Fitting a Minibinder to the Surface of HapK

The binder covered a surface of HapK, a REDY-like protein from Actinomycetes, made up of both strands and helices. This surface offered aromatic and aliphatic side chains, several acidic groups, and stretches of backbone available for hydrogen bonding.

The target had this sequence: MTVFAINTFRLRRGVDVQEFARFSADLDRPTCLAHDVVERFEVFLETGEPPRVVEVMGVRDWAEWESLRDTHPSFEPVLARFSELVDTESVSTHLTMTLDDVRKG

The starting design was a helical minibinder of 76 residues: SSSERVVEYERRRKEIAREMLELMKELKEKERREGSEEAREVLEELKLEYVRLFKFKANLEEVERFIEERVKRVLR

In silico complex, binder last:
């Protein structure tokens, strides 16, 4: 069953959007997408001021993800860098599934 | 069912996330009032666990254990 994490957050004061964009393109997305269970990872910038970042990450199979999530040391550099760039307390997050999967039970 | 597991996981995750944000406030106040180096260290650890919770869909039992054994101990 595909599950989509929808996260929104602000960057820390003084952090350039281009700096976050490079982190996203060079480290965050490649690290996450290297795992087969991560089917999709798209990142968007809201228009307006101050801008918020919107992340949509799709995991193909929740059961497969549950078996893998605690064993990925490759996420440690991503965790560290993310925490330097992002106002952690600003994060809003939703874990969603498709209505087709709700109907299947 | 798979959908029931996801719904229950999300419900628990939201409760834990709310608690973690409140504990961050308590740790910040303890650091400010008392100059506690330990409270500052635990606050930074808690921020990293918060990122794990929402971004990496953390194991909720492990997060709850961290809260009980590491965070709440400092706040006593």
């Amino acid at each position: 069953m595909t599950v989509f994490a929808i996260n929104t957050f602000r960057l820390r004061r003084g952090v350039d959007v281009q700096e976050f964009a490079r982190f996203s393109a060079d480290l965050d997305r490649p690290t996450c997408l290297a795992h087969d269970v991560v089917e999709r990872f798209e990142v968007f910038l809201e228009t307006g001021e101050p801008p918020r970042v919107v992340e949509v990450m799709g995991v193909r199979d929740w059961a497969e993800w549950e078996s893998l999530r605690d064993t990925h040391p490759s996420f440690e550099p991503v965790l560290a860098r993310f925490s330097e760039l992002v106002d952690t307390e600003s994060v809003s997050t939703h874990l969603t599934m498709t209505l087709d999967d709700v109907r299947k039970g | 069912s798979s959908s029931e597991r996801v719904v229950e996981y999300e419900r628990r995750r939201k409760e834990i996330a709310r608690e973690m944000l409140e504990l961050m406030k308590e740790l910040k106040e303890k650091e400010r009032r008392e100059g506690s180096e330990e409270a500052r260290e635990v606050l930074e650890e808690l921020k990293l666990e918060y990122v794990r919770l929402f971004k990496f869909k953390a194991n909720l039992e492990e997060v709850e254990r961290f809260i009980e054994e590491r965070v709440k101990r400092v706040l006593r």

All structures and binding outcomes here came from computation, and none was measured.

The binder's first helix lay against target Trp62, Thr93 and Leu95. Its second helix met target Leu79 and Phe82, and the loop that followed passed target Arg69. Each step made a mutation in the template, meaning the best binder so far, and was judged against it.

The first step changed binder Glu10 to Tyr, and the variant was predicted to bind far more weakly. From the first helix, the glutamate had rested against target Leu95 and hydrogen-bonded to its backbone. With tyrosine, the model could not place the binder confidently. A carboxylate probably suited that strand backbone in a way a bulky ring could not.

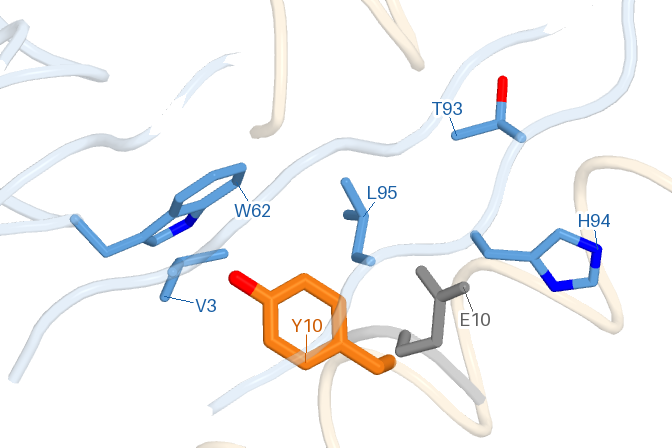
Binder Glu10 to Tyr, with the old side chain gray, the new one orange, and target residues including Thr93, His94 and Leu95 blue. Dashes in these pictures mark polar contacts in a single prediction; the description keeps to bonds found in a majority of the models.

Next came Arg52 to Lys in the binder's second helix, which came out behind in the prediction. Arginine had formed a salt bridge with target Glu76 while lying against Leu79. Lysine kept the charge but yielded no reliable pose, suggesting that arginine's reach or its broad guanidinium group also mattered.

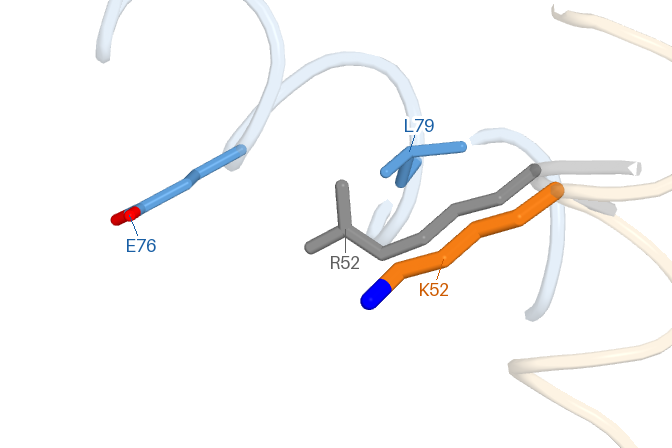
Binder Arg52 to Lys, beside target Glu76 and Leu79.

Changing Asn59 to Asp in the binder's loop made the design far less likely to bind, by the model. Asparagine had only grazed target Arg69 and Asp70, and the variant's placement was uncertain. A new negative charge near Asp70 may have been unfavorable, although such faint contacts did not explain the size of the loss.

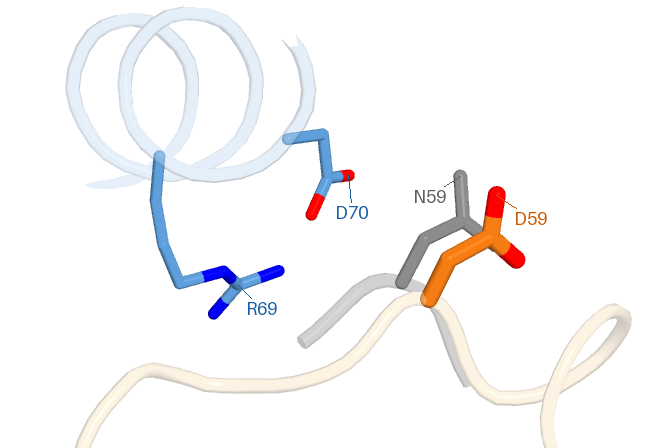
Binder Asn59 to Asp, near target Arg69 and Asp70.

In the same loop, Lys57 to Gly was predicted to bind more tightly, and it became the template. Lysine had leaned on target Trp62 and Leu95. Glycine gave that up but kept the backbone hydrogen bond to target Arg69. Nearby, binder Val51 moved from target Leu79 to Ser83, binder Lys55 picked up Leu79, and binder Phe56 reached target Cys32. Farther off, binder Met24 lost touch with target Glu89. Glycine's backbone freedom may have let the end of the second helix settle more comfortably.

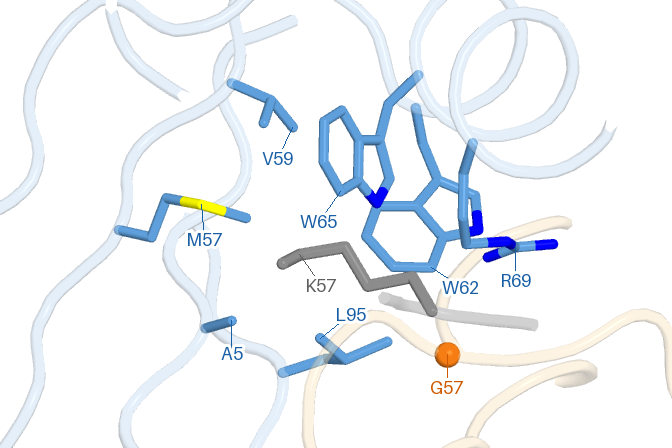
Binder Lys57 to Gly, among target residues including Trp62, Trp65, Arg69 and Leu95.

On this new template, binder Glu10 to Tyr was tried again and came out far behind in the prediction. The glutamate had still been bonded to the backbone of target Leu95, and tyrosine again left no dependable pose. The altered loop had apparently done nothing to accommodate a ring here.

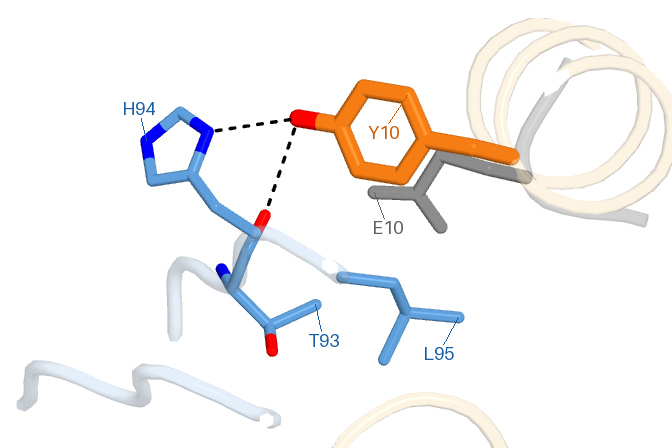
Binder Glu10 to Tyr, alongside target Thr93, His94 and Leu95.

One position earlier in the binder, Tyr9 to Glu was predicted to bind much more weakly. The tyrosine ring had sat against target Trp62 and Leu95, whereas the glutamate variant could not be docked with confidence. The likely cost was putting a charge, which prefers water, against a hydrophobic patch.

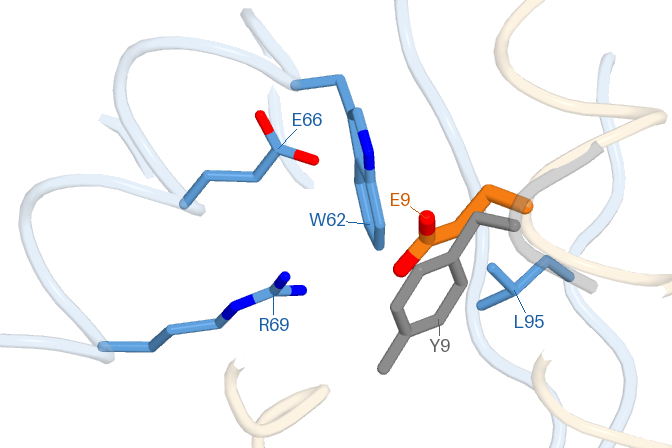
Binder Tyr9 to Glu, with target Trp62, Glu66, Arg69 and Leu95.

Back in the binder's loop, Ala58 to Glu left the design less likely to bind, by the model. Alanine had just brushed target Arg69, while glutamate brought its negative charge close to target Asp70. Repulsion may have contributed, as may the extra bulk in the loop.

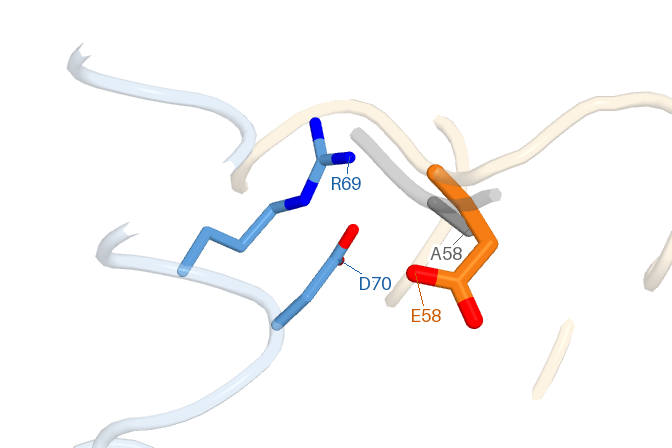
Binder Ala58 to Glu, next to target Arg69 and Asp70.

The following step took binder Glu10 to Val and came out behind in the prediction. Valine still touched target Leu95 but could not hydrogen-bond to its backbone, and binder Val6 lost contact with target Val3. The setback was smaller than with tyrosine. Together, the replacements suggested that glutamate's hydrogen bond was useful and that a large ring added a problem of fit.

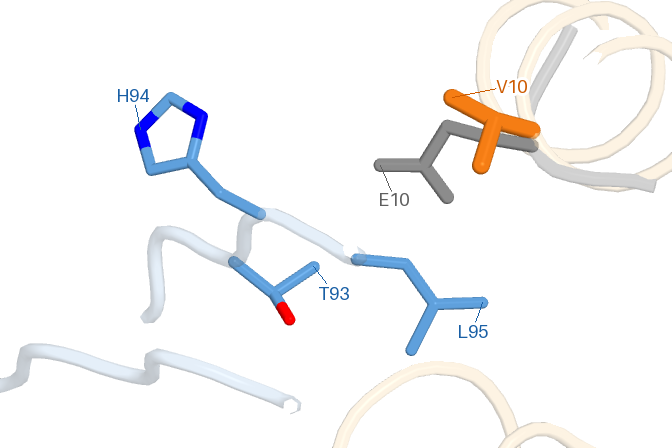
Binder Glu10 to Val, against target Thr93, His94 and Leu95.

With Lys55 to Tyr, in the binder's second helix, the design was predicted to bind far more weakly. Lysine had made salt bridges with target Asp28 and Glu55 and had lain along target Leu79 and Phe82. Its charged tip on a hydrocarbon stem seemed well matched to this mixed site. Tyrosine offered no positive charge, and the model found no convincing arrangement for the complex.

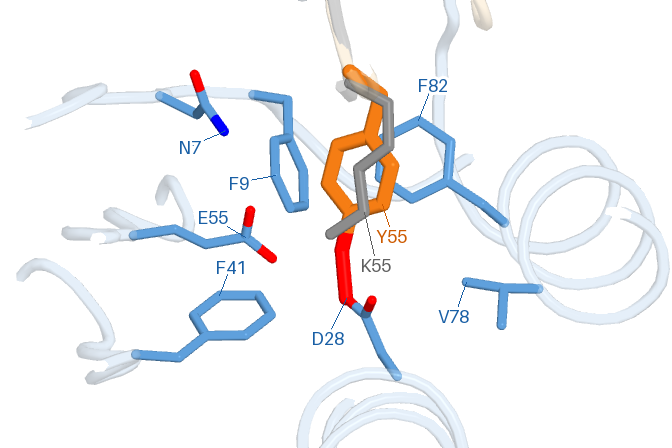
Binder Lys55 to Tyr, amid target residues including Asn7, Asp28, Glu55 and Phe82.

The mutation of binder Ala58 to Tyr came out behind in the prediction. Where alanine had skimmed target Arg69, the much larger ring merely skimmed Arg69 and Asp70. Binder Leu48 and Val51 gained contact with target Leu79, but binder Lys55 lost it, and binder Phe56 left target Cys32. Since a neutral replacement had now fared poorly as well as an acidic one, small size was plausibly what this loop position favored.

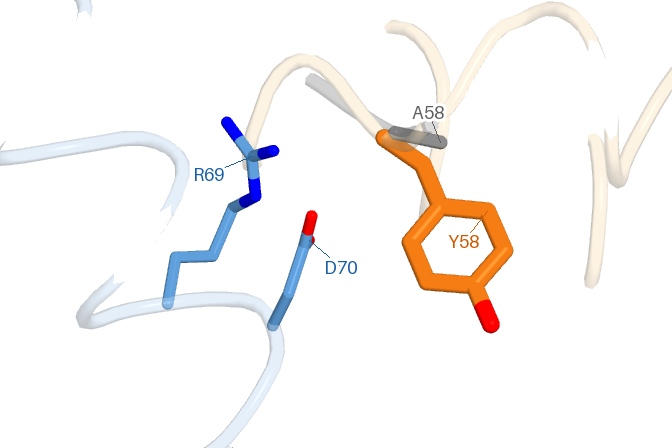
Binder Ala58 to Tyr, near target Arg69 and Asp70.

At the end of the binder's second helix, Phe56 to Leu was predicted to bind about as tightly as the template, which stayed unchanged. Phenylalanine had nestled among target Cys32, Trp65, Arg69, Phe75, Val78 and Leu79. Leucine no longer reached Cys32 or Val78, but it kept the others, along with the backbone hydrogen bonds to Trp65 and Arg69. In this template, a smaller hydrophobic side chain appeared sufficient.

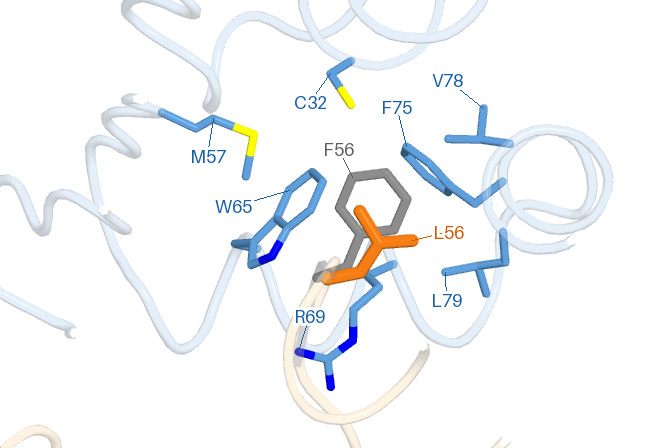
Binder Phe56 to Leu, with target residues including Cys32, Trp65, Arg69, Phe75, Val78 and Leu79.

Changing Phe54 to Gly in the same helix made the design far more likely to bind, by the model, and the mutation joined Gly57 in the template. The ring had pressed on target Val91 and Thr93, whereas glycine hardly met the target, just grazing Asn7 and Thr93. The gains appeared in the binder's first helix: Arg13 now hydrogen-bonded to the backbone of target Thr93, and Leu21 and Met24 closed on target Glu89. Binder Val51 lost target Ser83. The rigid ring may have acted as a wedge, holding the first helix away from the strand.

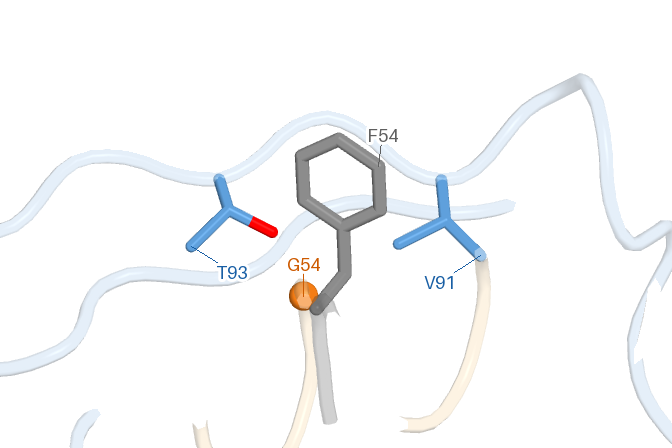
Binder Phe54 to Gly, opposite target Val91 and Thr93.

Near the start of the binder's first helix, Arg5 to Leu came out far behind in the prediction. Arginine had paired with target Glu66 in a salt bridge, which leucine could not form, and the variant had no trustworthy pose. That charge pair probably helped secure this end of the helix.

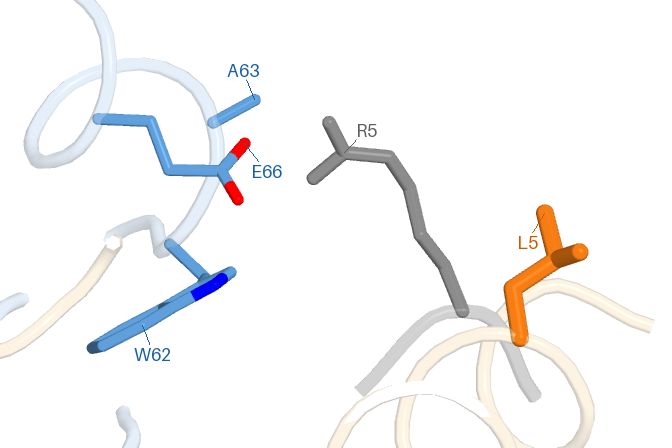
Binder Arg5 to Leu, with the variant laid onto the earlier design's pose beside target Trp62, Ala63 and Glu66.

Lys47 to Glu, in the binder's second helix, came out roughly level in the prediction and was not carried forward. Either side chain rested on target Thr88, although glutamate also approached the like-charged target Glu89. The contact perhaps depended on the side chain's stem, with water softening the effect of the charge at its tip.

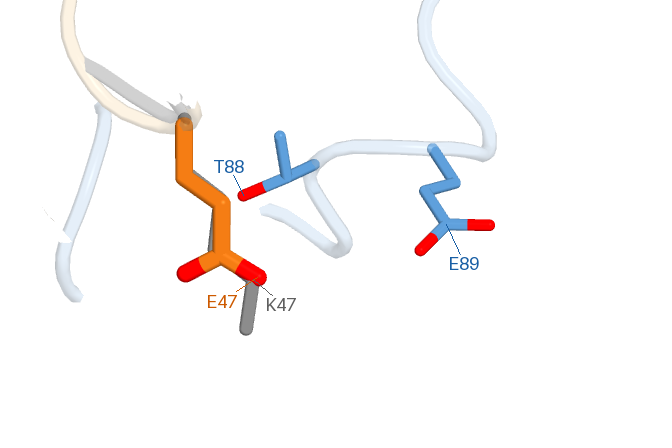
Binder Lys47 to Glu, beside target Thr88 and Glu89.

The binder carrying Arg13 to Asn was predicted to bind much more weakly. Arginine had stretched from the first helix to lie on target Thr93 and hydrogen-bond to its backbone. Asparagine held no consistent contact, and the binder adopted a different pose. Although an amide can donate hydrogen bonds, this one was probably too short to span the gap.

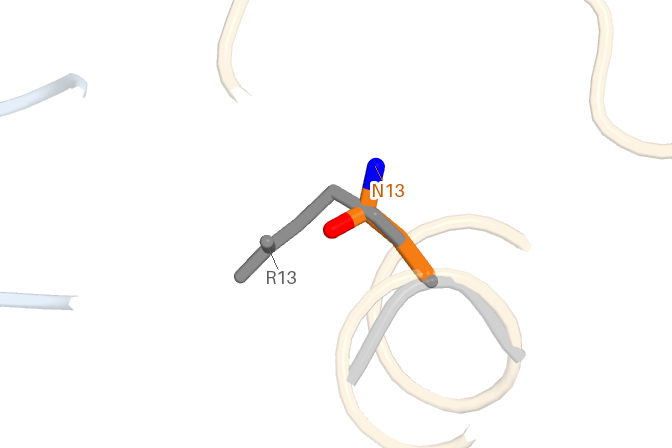
Binder Arg13 to Asn, with the old binder laid onto the new pose.

Then binder Gly54 to Gln came out ahead in the prediction and became the template. Where glycine had scarcely reached the target, glutamine lay against target Val91 and Thr93 and hydrogen-bonded to the backbone of Val91. Binder Lys55 also gained a backbone hydrogen bond to target Asn7. Glutamine thus touched the same residues as the original phenylalanine, but its slimmer, flexible side chain presumably avoided crowding while giving the strand a polar partner.

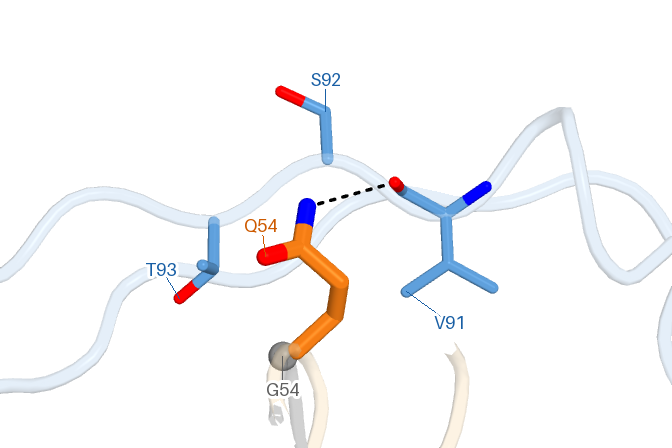
Binder Gly54 to Gln, along target Val91, Ser92 and Thr93.

Next door in the binder, Lys55 to Leu was far less likely to bind, by the model. Leucine touched target Asn7 and Phe82, but the salt bridges to target Asp28 and Glu55 were gone, as were the hydrogen bond to Asn7 and the contact with Leu79. As with tyrosine, hydrophobic bulk seemed a poor substitute for a positive charge at this acidic site.

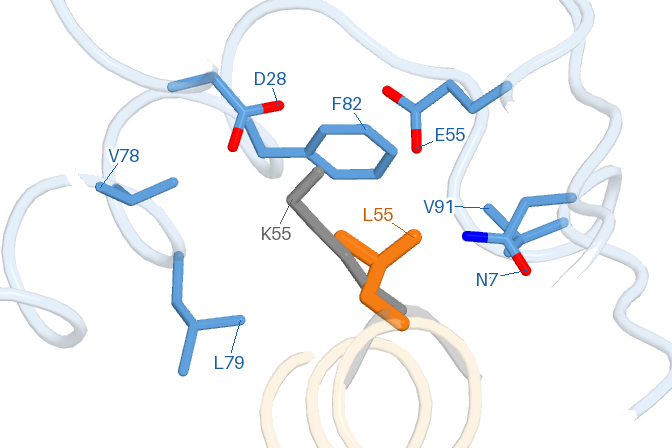
Binder Lys55 to Leu, with target residues including Asn7, Asp28, Glu55 and Phe82.

Binder Phe56 to Leu was then repeated on the current template and was predicted to bind far more weakly. Phenylalanine had occupied the same pocket around target Trp65 and Phe75, but leucine now kept no stable hold on the target. Binder Gln54 also lost target Thr93, and binder Lys55 lost its hydrogen bond to target Asn7. The template that had tolerated leucine differed only in having Phe54, so replacing that ring may have left the binder more dependent on the one at position 56.

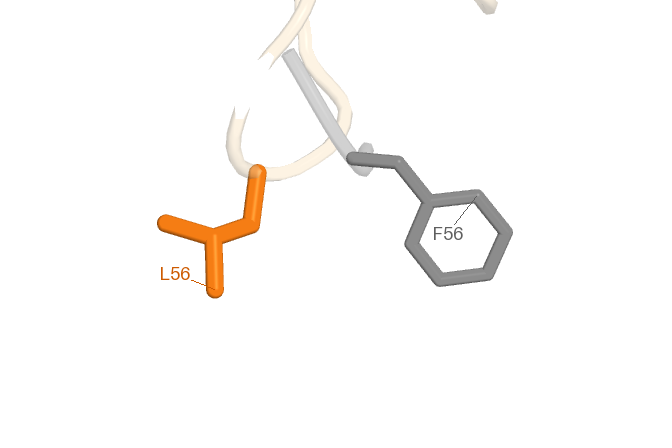
Binder Phe56 to Leu, with the old binder superimposed on the new pose.

The best design overall carried Lys57 to Gly and Phe54 to Gln, the latter reached by way of glycine. It was predicted to bind far more tightly than the starting design, and its interface was modelled with confidence.

Its sequence was: SSSERVVEYERRRKEIAREMLELMKELKEKERREGSEEAREVLEELKLEYVRLQKFGANLEEVERFIEERVKRVLR

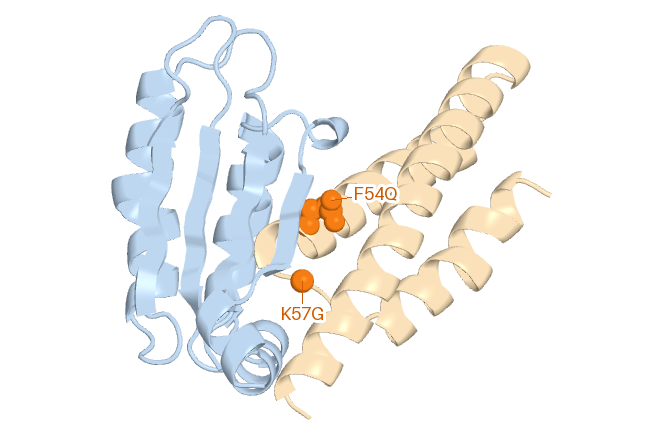
The whole final complex, with the target pale blue, the binder pale orange, and side chains that differ from the start as orange spheres.

The predictions favored a binder that met HapK's acids with positive charges: Lys55 for target Asp28 and Glu55, Arg5 for target Glu66, and Arg52, in preference to lysine, for target Glu76. They favored aromatic rings on the hydrophobic patches, with binder Tyr9 on target Trp62 and Leu95, and binder Phe56 among target Trp65, Phe75 and Leu79. Along the target backbone from Val91 to Leu95, they favored polar side chains long enough to form hydrogen bonds, supplied by binder Glu10, Arg13 and Gln54.

In the binder's loop, the model preferred glycine at 57, a small residue at 58, and asparagine over aspartate at 59. The things to avoid, by these predictions, were bulky rings at binder positions 10 and 54, added acids near target Asp70, a short side chain at binder position 13, leucine at 56 alongside Gln54, and any trade of the charge on binder Arg5 or Lys55 for hydrophobic bulk.